Side-chain swaps in a nanobody against a Roseimaritima periplasmic protein

Target, a Roseimaritima periplasmic protein or one domain of it: MPQLSLDECVSASLLRVCGADVVRDVRCESHEGKVTLTGSVSNREDLAMCGTVARTVPNVRSVDNQLTVADEA

Starting nanobody (VHH), the binder: QVQLVESGGGVVQAGGSLRLSCAASGSSGRILLMAWYRQAPGNVRRLVAAITSSGRMINYEDSVRGRFTISRDNAENTVSLQMNSLKPEDTAIYYCNVVLEDRETREFYDSWGQGTQVTVSS

Co-folded model of the target and the binder:
């Protein structure tokens, strides 16, 4: 059976902590323990929490938080 | 700039409780999130708990879930960590952290307290 990759573990933690509505447009990639978050969230507090949650996942060495707040245009 | 003052650390027997407090004062940025980290001897600093400024989202490290409670007081920009059922492995220096947004550039930055020692003896 396949094991979850690091980015899948981070995505699962983001979903659990932040909820589907917050992370719907969040993407996660990992390379050698570095996790990069891209996409958008609704506000700056959600953006900050996503970065913090990603850092708590086992085997994450660093987080590059490239999330933006979605524009209403 | 923001200044963080931690308090509430100390020595306690296993099974006991402590309450840590951190007050944030002075700031040119908007506080988005407040957190507690800890660093045991010979180890890296690790997140213990985090709470958004609004209080809407809270995250806990798995090893403290159910034993520790993070909360904040909006009126005083204070974050607290209630630590119950303490174990010797909770022994560490506990650091207050805030994540801020610069109001002009919108860039995130962190500020850290000096740390407070928590020692749990068996």

The site was mostly helical, spanning target residues 16–18 and 43–56. Binder L32, L33 and F108 lay around target A48, CDR2 covered target E45, D46 and M49, and CDR3 met target R44. Numbering is sequential along each chain, and residues not marked as the target's belong to the binder.

All structures and changes in binding were computed, not measured. Each mutant carried two swaps and was compared with the parent sequence, the best design up to that point.

The binder bearing S28I and D110E was predicted to stick to the target about as well as the parent sequence. Neither position, in CDR1 and CDR3 respectively, made steady contact before or after, and the swaps were dropped.

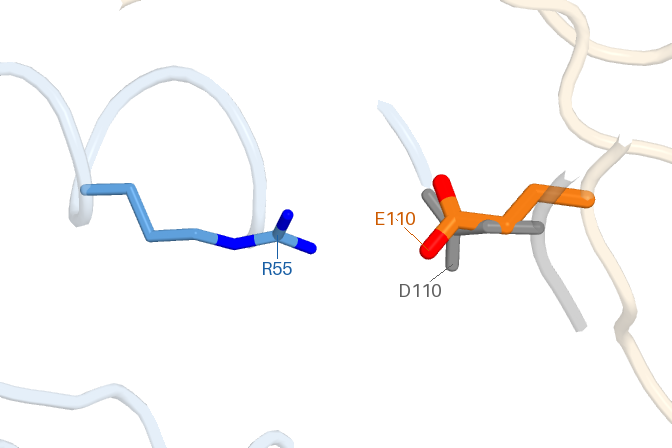
D110E beside target R55, with the old side chain gray, the new one orange and target residues blue. Throughout, dashed lines are the polar contacts of just the one model drawn; the text follows the consensus of the predictions, so the two can differ.

With F108L and D110E in CDR3, the modelled binder held the target more firmly. F108 had rested against target R44, L47 and A48, whereas the smaller leucine kept only target L47. This time E110 formed a salt bridge with target R55, perhaps helped by glutamate's longer reach, although D110E had not sufficed in the previous pairing. Both swaps entered the parent sequence.

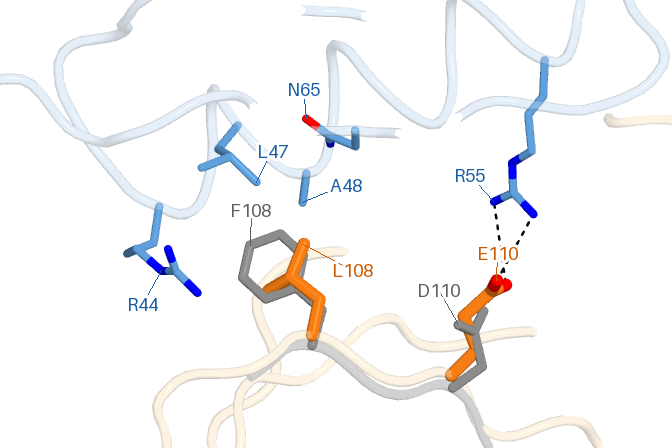
F108L and D110E with target R44, L47, A48 and R55.

For L32T and I58V, predicted affinity diminished. L32 had spanned target R44, E45 and A48, but the shorter threonine reached only target E45, and V58 in CDR2 merely grazed target M49. Reduced coverage of the helix may explain the loss, and the parent sequence stood.

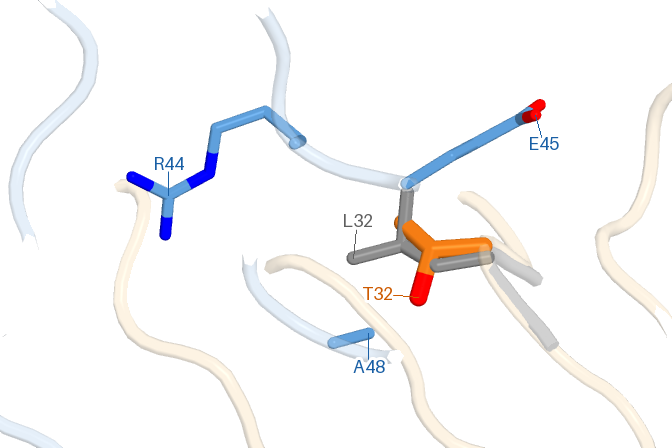
L32T with target R44, E45 and A48.

Computed binding after G29Y and S54R was essentially unchanged, and neither was kept. Position 29 stayed clear of the target. R54 traded serine's hydrogen bonds to target E45 for a salt bridge and also leaned against target N43, while L33, A50 and M57 lost nonpolar contacts, possibly cancelling any gain.

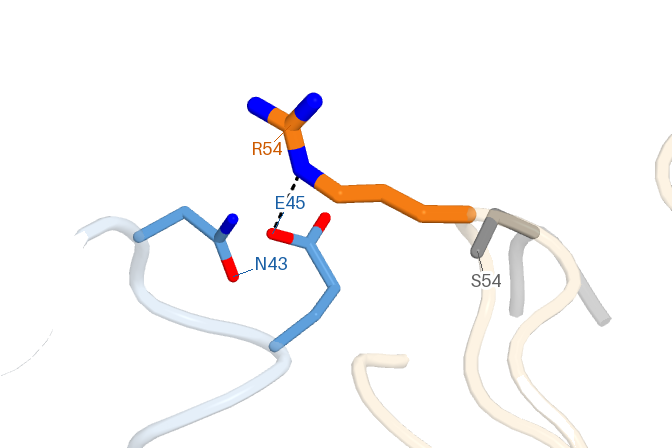
S54R with target N43 and E45.

With L32Y and V99I, the binder appeared to bind more tightly in the model. Tyrosine lay against target R44 and E45 but gave up target A48, which the larger I99 in CDR3 now met squarely where valine had only brushed it. The pair plausibly shared out the helix surface better, and both were carried forward.

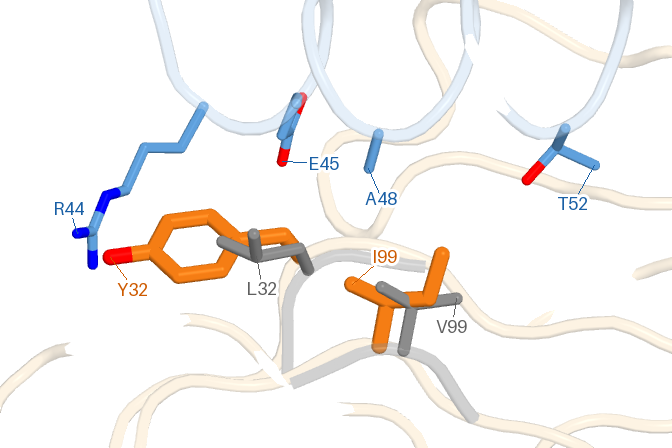
L32Y and V99I with target R44, E45, A48 and T52.

For Y32E and E110W, the prediction was greatly weakened binding, and the mutant was discarded. It could not be placed reliably on the target, so its contacts were unknown. The swaps removed both the ring beside target R44 and E45 and the charge that had paired with target R55.

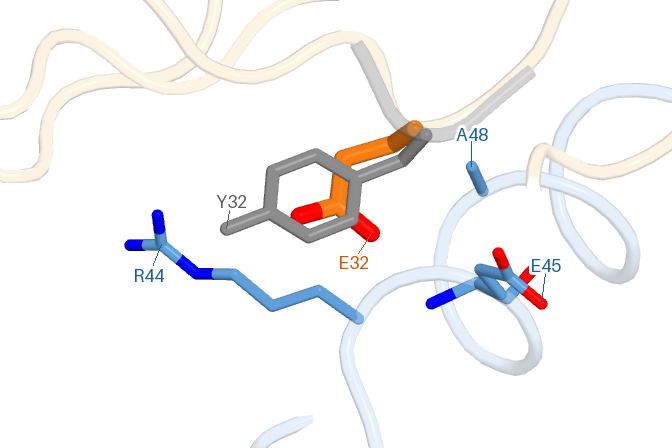
Y32E laid onto the parent's pose, with target R44, E45 and A48.

The binder bearing Y32D and T52Y was expected to stick far worse than the parent sequence, which was retained. Its placement was again uncertain. Aspartate may have been a poor substitute for the ring, or tyrosine too bulky where binder T52 had fitted against target E45 and M49.

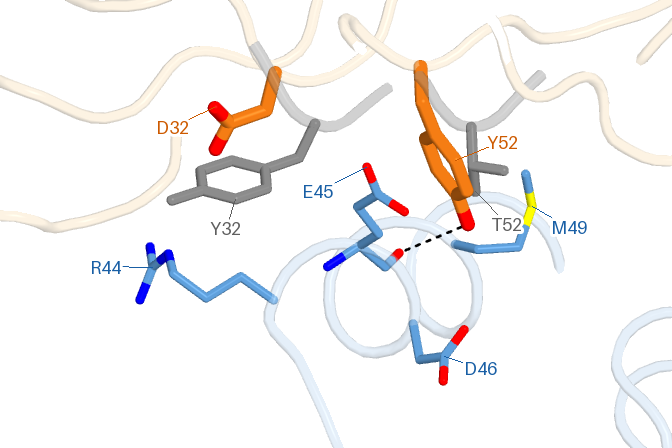
Y32D and T52Y with target R44, E45, D46 and M49.

With I58L and E110Q, the modelled binder held the target far less firmly, and both were rejected. L58 made closer contact with target V17 and M49, but neutral Q110 lost the salt bridge to target R55. The binder also shifted, costing contacts at L33, A50 and framework L47. Either swap could have been responsible.

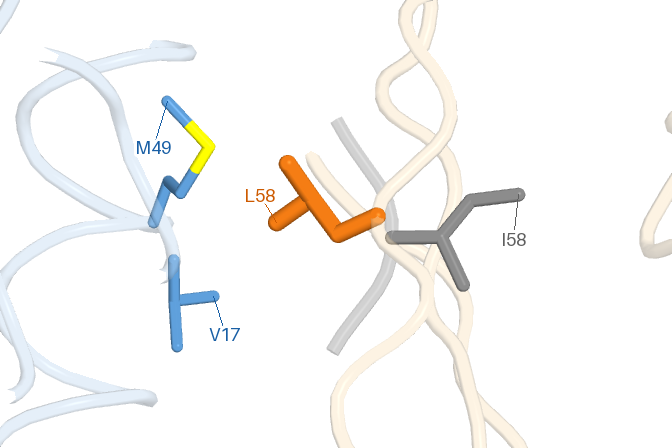
I58L with target V17 and M49.

For S54N and L108F, predicted affinity fell, and the pair was set aside. Asparagine still touched target E45 but lacked serine's hydrogen bonds, and S53 and R56 lost polar links to the same residue. F108 added contact with target L47 and A48, which apparently did not compensate.

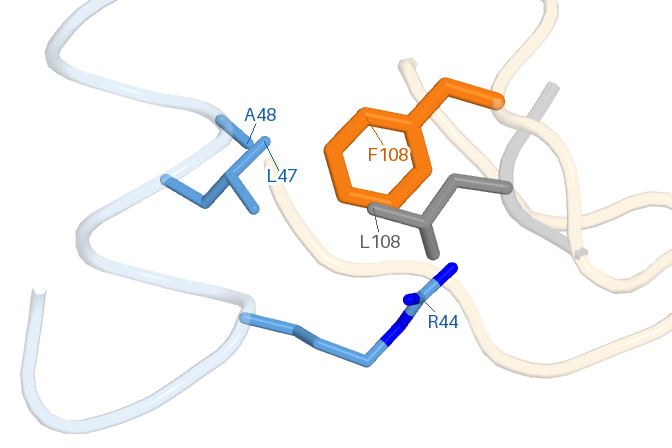
L108F with target R44, L47 and A48.

Computed binding after S53F and S54N improved, and both joined the parent sequence. These CDR2 positions gave up their hydrogen bonds to target E45, with F53 only skimming it, and R56 lost its salt bridges. Meanwhile R30 paired with target E45 and Y32 hydrogen-bonded to target R44. The gain may therefore have been indirect, arising in CDR1.

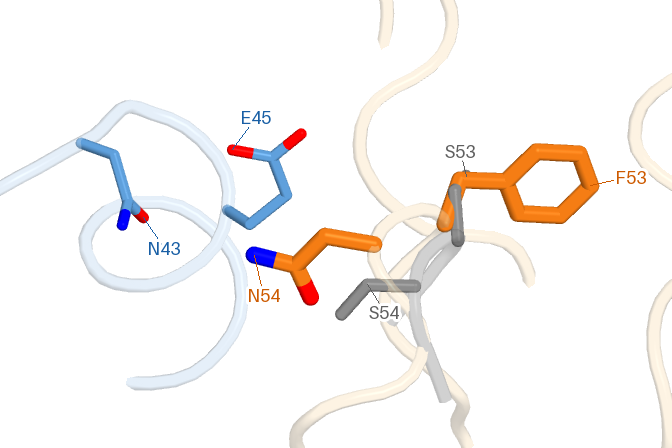
S53F and S54N with target N43 and E45.

With E107L and L108M, the binder appeared to bind about as tightly in the model, so the parent sequence stayed. Position 107 remained at the fringe of target R44. Methionine preserved leucine's contact there and added target L47, suggesting tolerance for another flexible nonpolar side chain.

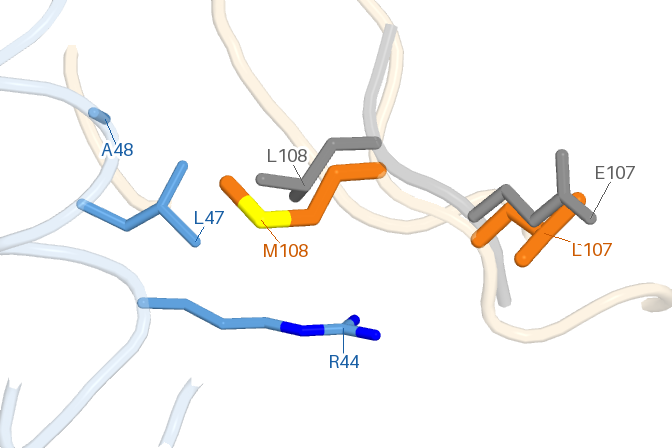
E107L and L108M with target R44, L47 and A48.

For Y32L and L108F, the prediction was much weaker binding, and these reversions were dropped. L32 regained target A48 but could not hydrogen-bond to target R44. F108 added target L47, while framework Y37 no longer rested against target R55. The extra nonpolar contact seemed a poor exchange.

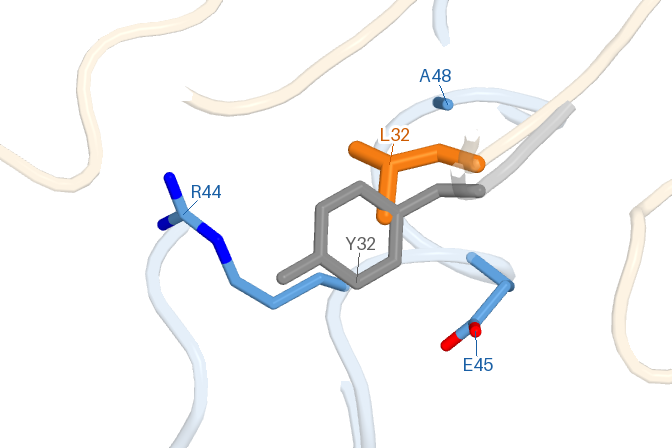
Y32L with target R44, E45 and A48.

The binder bearing R30V and L33F in CDR1 was predicted to stick far worse, and was not kept. No dependable binding geometry emerged. Valine could not replace the salt bridge to target E45, and phenylalanine may have crowded the space that leucine filled against target A48 and M49.

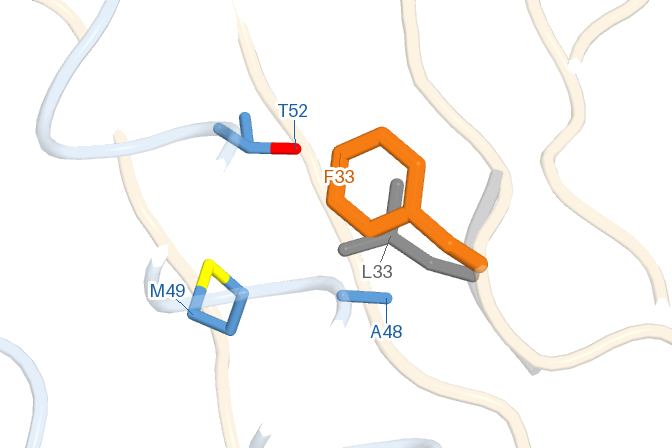
L33F laid onto the parent's pose, with target A48, M49 and T52.

With Y32D and I99Y, the modelled binder held the target much less firmly, leaving the parent sequence in place. D32 replaced the hydrogen bond to target R44 with a salt bridge but brought negative charge close to target E45, a likely penalty. Y99 kept contact with target A48 and hydrogen-bonded to target R55 without rescuing the mutant.

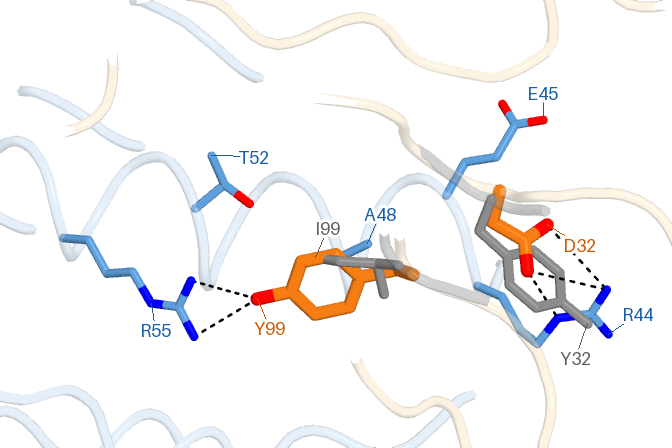
Y32D and I99Y with target R44, E45, A48, T52 and R55.

For F53M and N54R, expected affinity diminished, and neither was adopted. Both new residues made backbone hydrogen bonds to target E45, but Y32 lost its bond to target R44 and N59 left target M49. Those indirect losses may have outweighed the local gains.

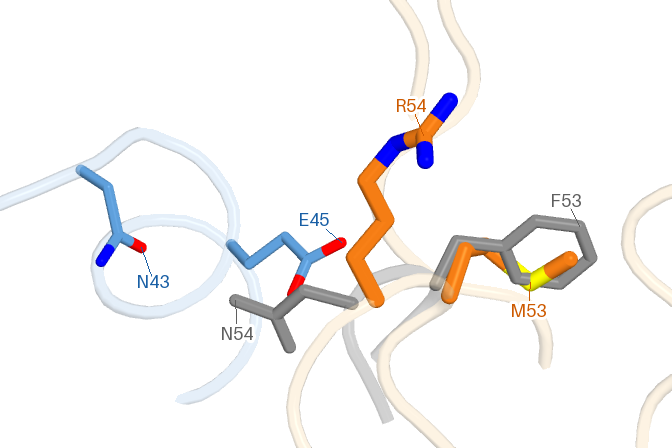
F53M and N54R with target N43 and E45.

Computed binding after A50F and T52R was sharply reduced, and the mutant was rejected. F50 extended from target M49 to target T52 and V53, and R52 added a salt bridge to target D46. However, L33 lost target A48 and M57 lost target C18 and D46, suggesting that the added bulk displaced neighbors.

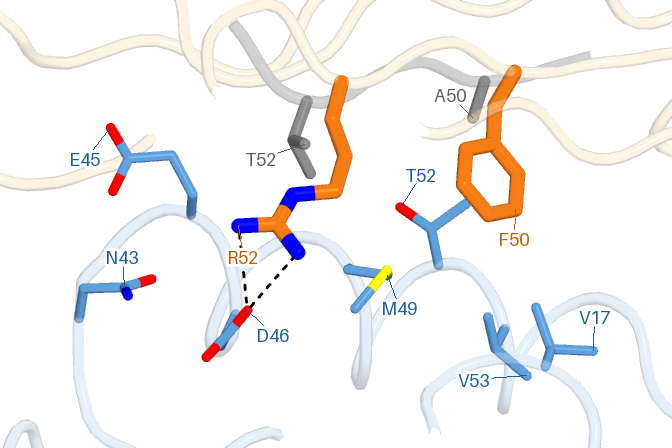
A50F and T52R with target V17, E45, D46, M49, T52 and V53.

With I51S and N59H in CDR2, the binder appeared to bind about equally well in the model, and the swaps were not retained. Serine lost only a marginal touch on target M49, and histidine covered target V17 and M49 as asparagine had.

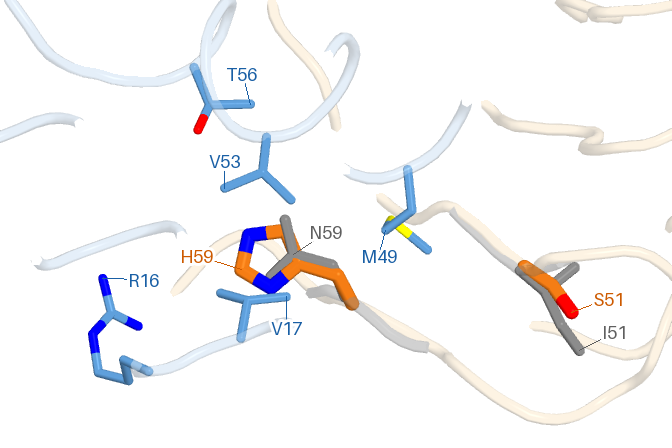
I51S and N59H with target V17, M49 and V53.

For Y32L and E110D, the prediction was greatly weakened binding, and the parent sequence was kept. D110 preserved the salt bridge to target R55. Leucine again reached target A48 and lost the hydrogen bond to target R44, while Y37, I99 and L108 lost contacts. This pointed toward position 32 without isolating it.

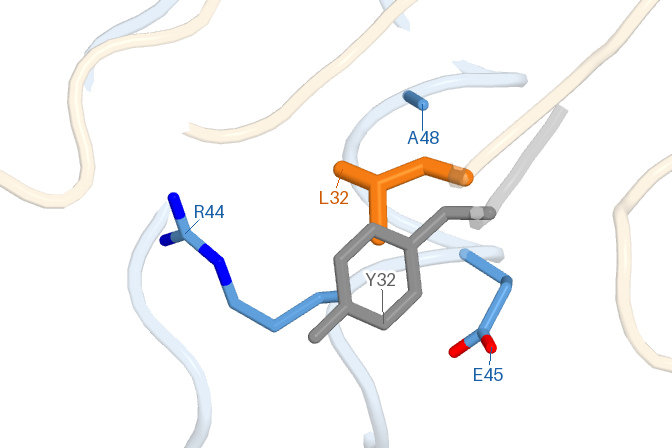
Y32L with target R44, E45 and A48.

The binder bearing Y32F and N54S was expected to stick less well, and was dropped. Phenylalanine still lay against target R44 and E45 but lacked the hydroxyl for a hydrogen bond. S54 regained its bonds to target E45 while R30 lost its salt bridge. The milder loss than in the Y32L mutants hinted that the ring itself helped.

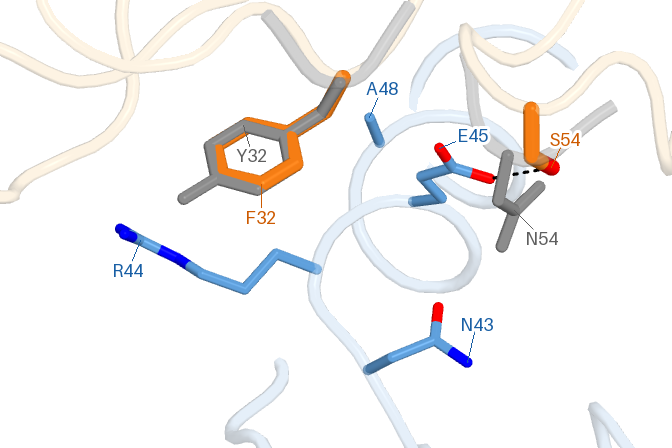
Y32F and N54S with target N43, R44, E45 and A48.

The best design carried L32Y, S53F, S54N, V99I, F108L and D110E. It was predicted to bind far better than the start, with a confidently modelled interface.

Final sequence: QVQLVESGGGVVQAGGSLRLSCAASGSSGRIYLMAWYRQAPGNVRRLVAAITFNGRMINYEDSVRGRFTISRDNAENTVSLQMNSLKPEDTAIYYCNVILEDRETRELYESWGQGTQVTVSS

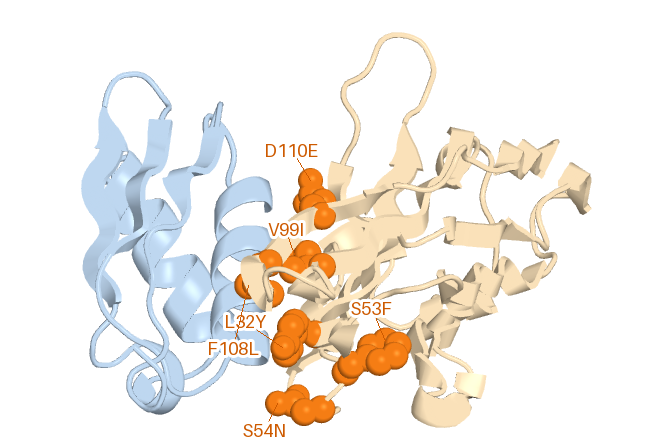
The final complex, with the target pale blue, the binder pale orange and side chains that differ from the start as orange spheres.

Overall, the predictions favored a nonpolar center with matched charges around it, although paired swaps left individual contributions uncertain. Tyrosine suited position 32, offering a ring to target R44 and E45 and a hydrogen bond to the arginine. Every mutant that replaced it fared worse. Target A48 and M49 were covered by small or medium side chains at L33, A50, T52, M57 and I99, with framework L47 against target T52 and T56.

Around this center, the favored arrangement put R30 opposite target E45, E101 and the R106 backbone at target R44, and E110 with Y37 at target R55. Leucine or methionine suited position 108, and F53 with N54 was favored as a pair. The predictions argued against acidic or aliphatic residues at 32, added bulk at 33, 50 or 52, and loss of the negative charge at 110. Extra salt bridges or hydrogen bonds did not reliably improve predicted binding when neighboring contacts were lost.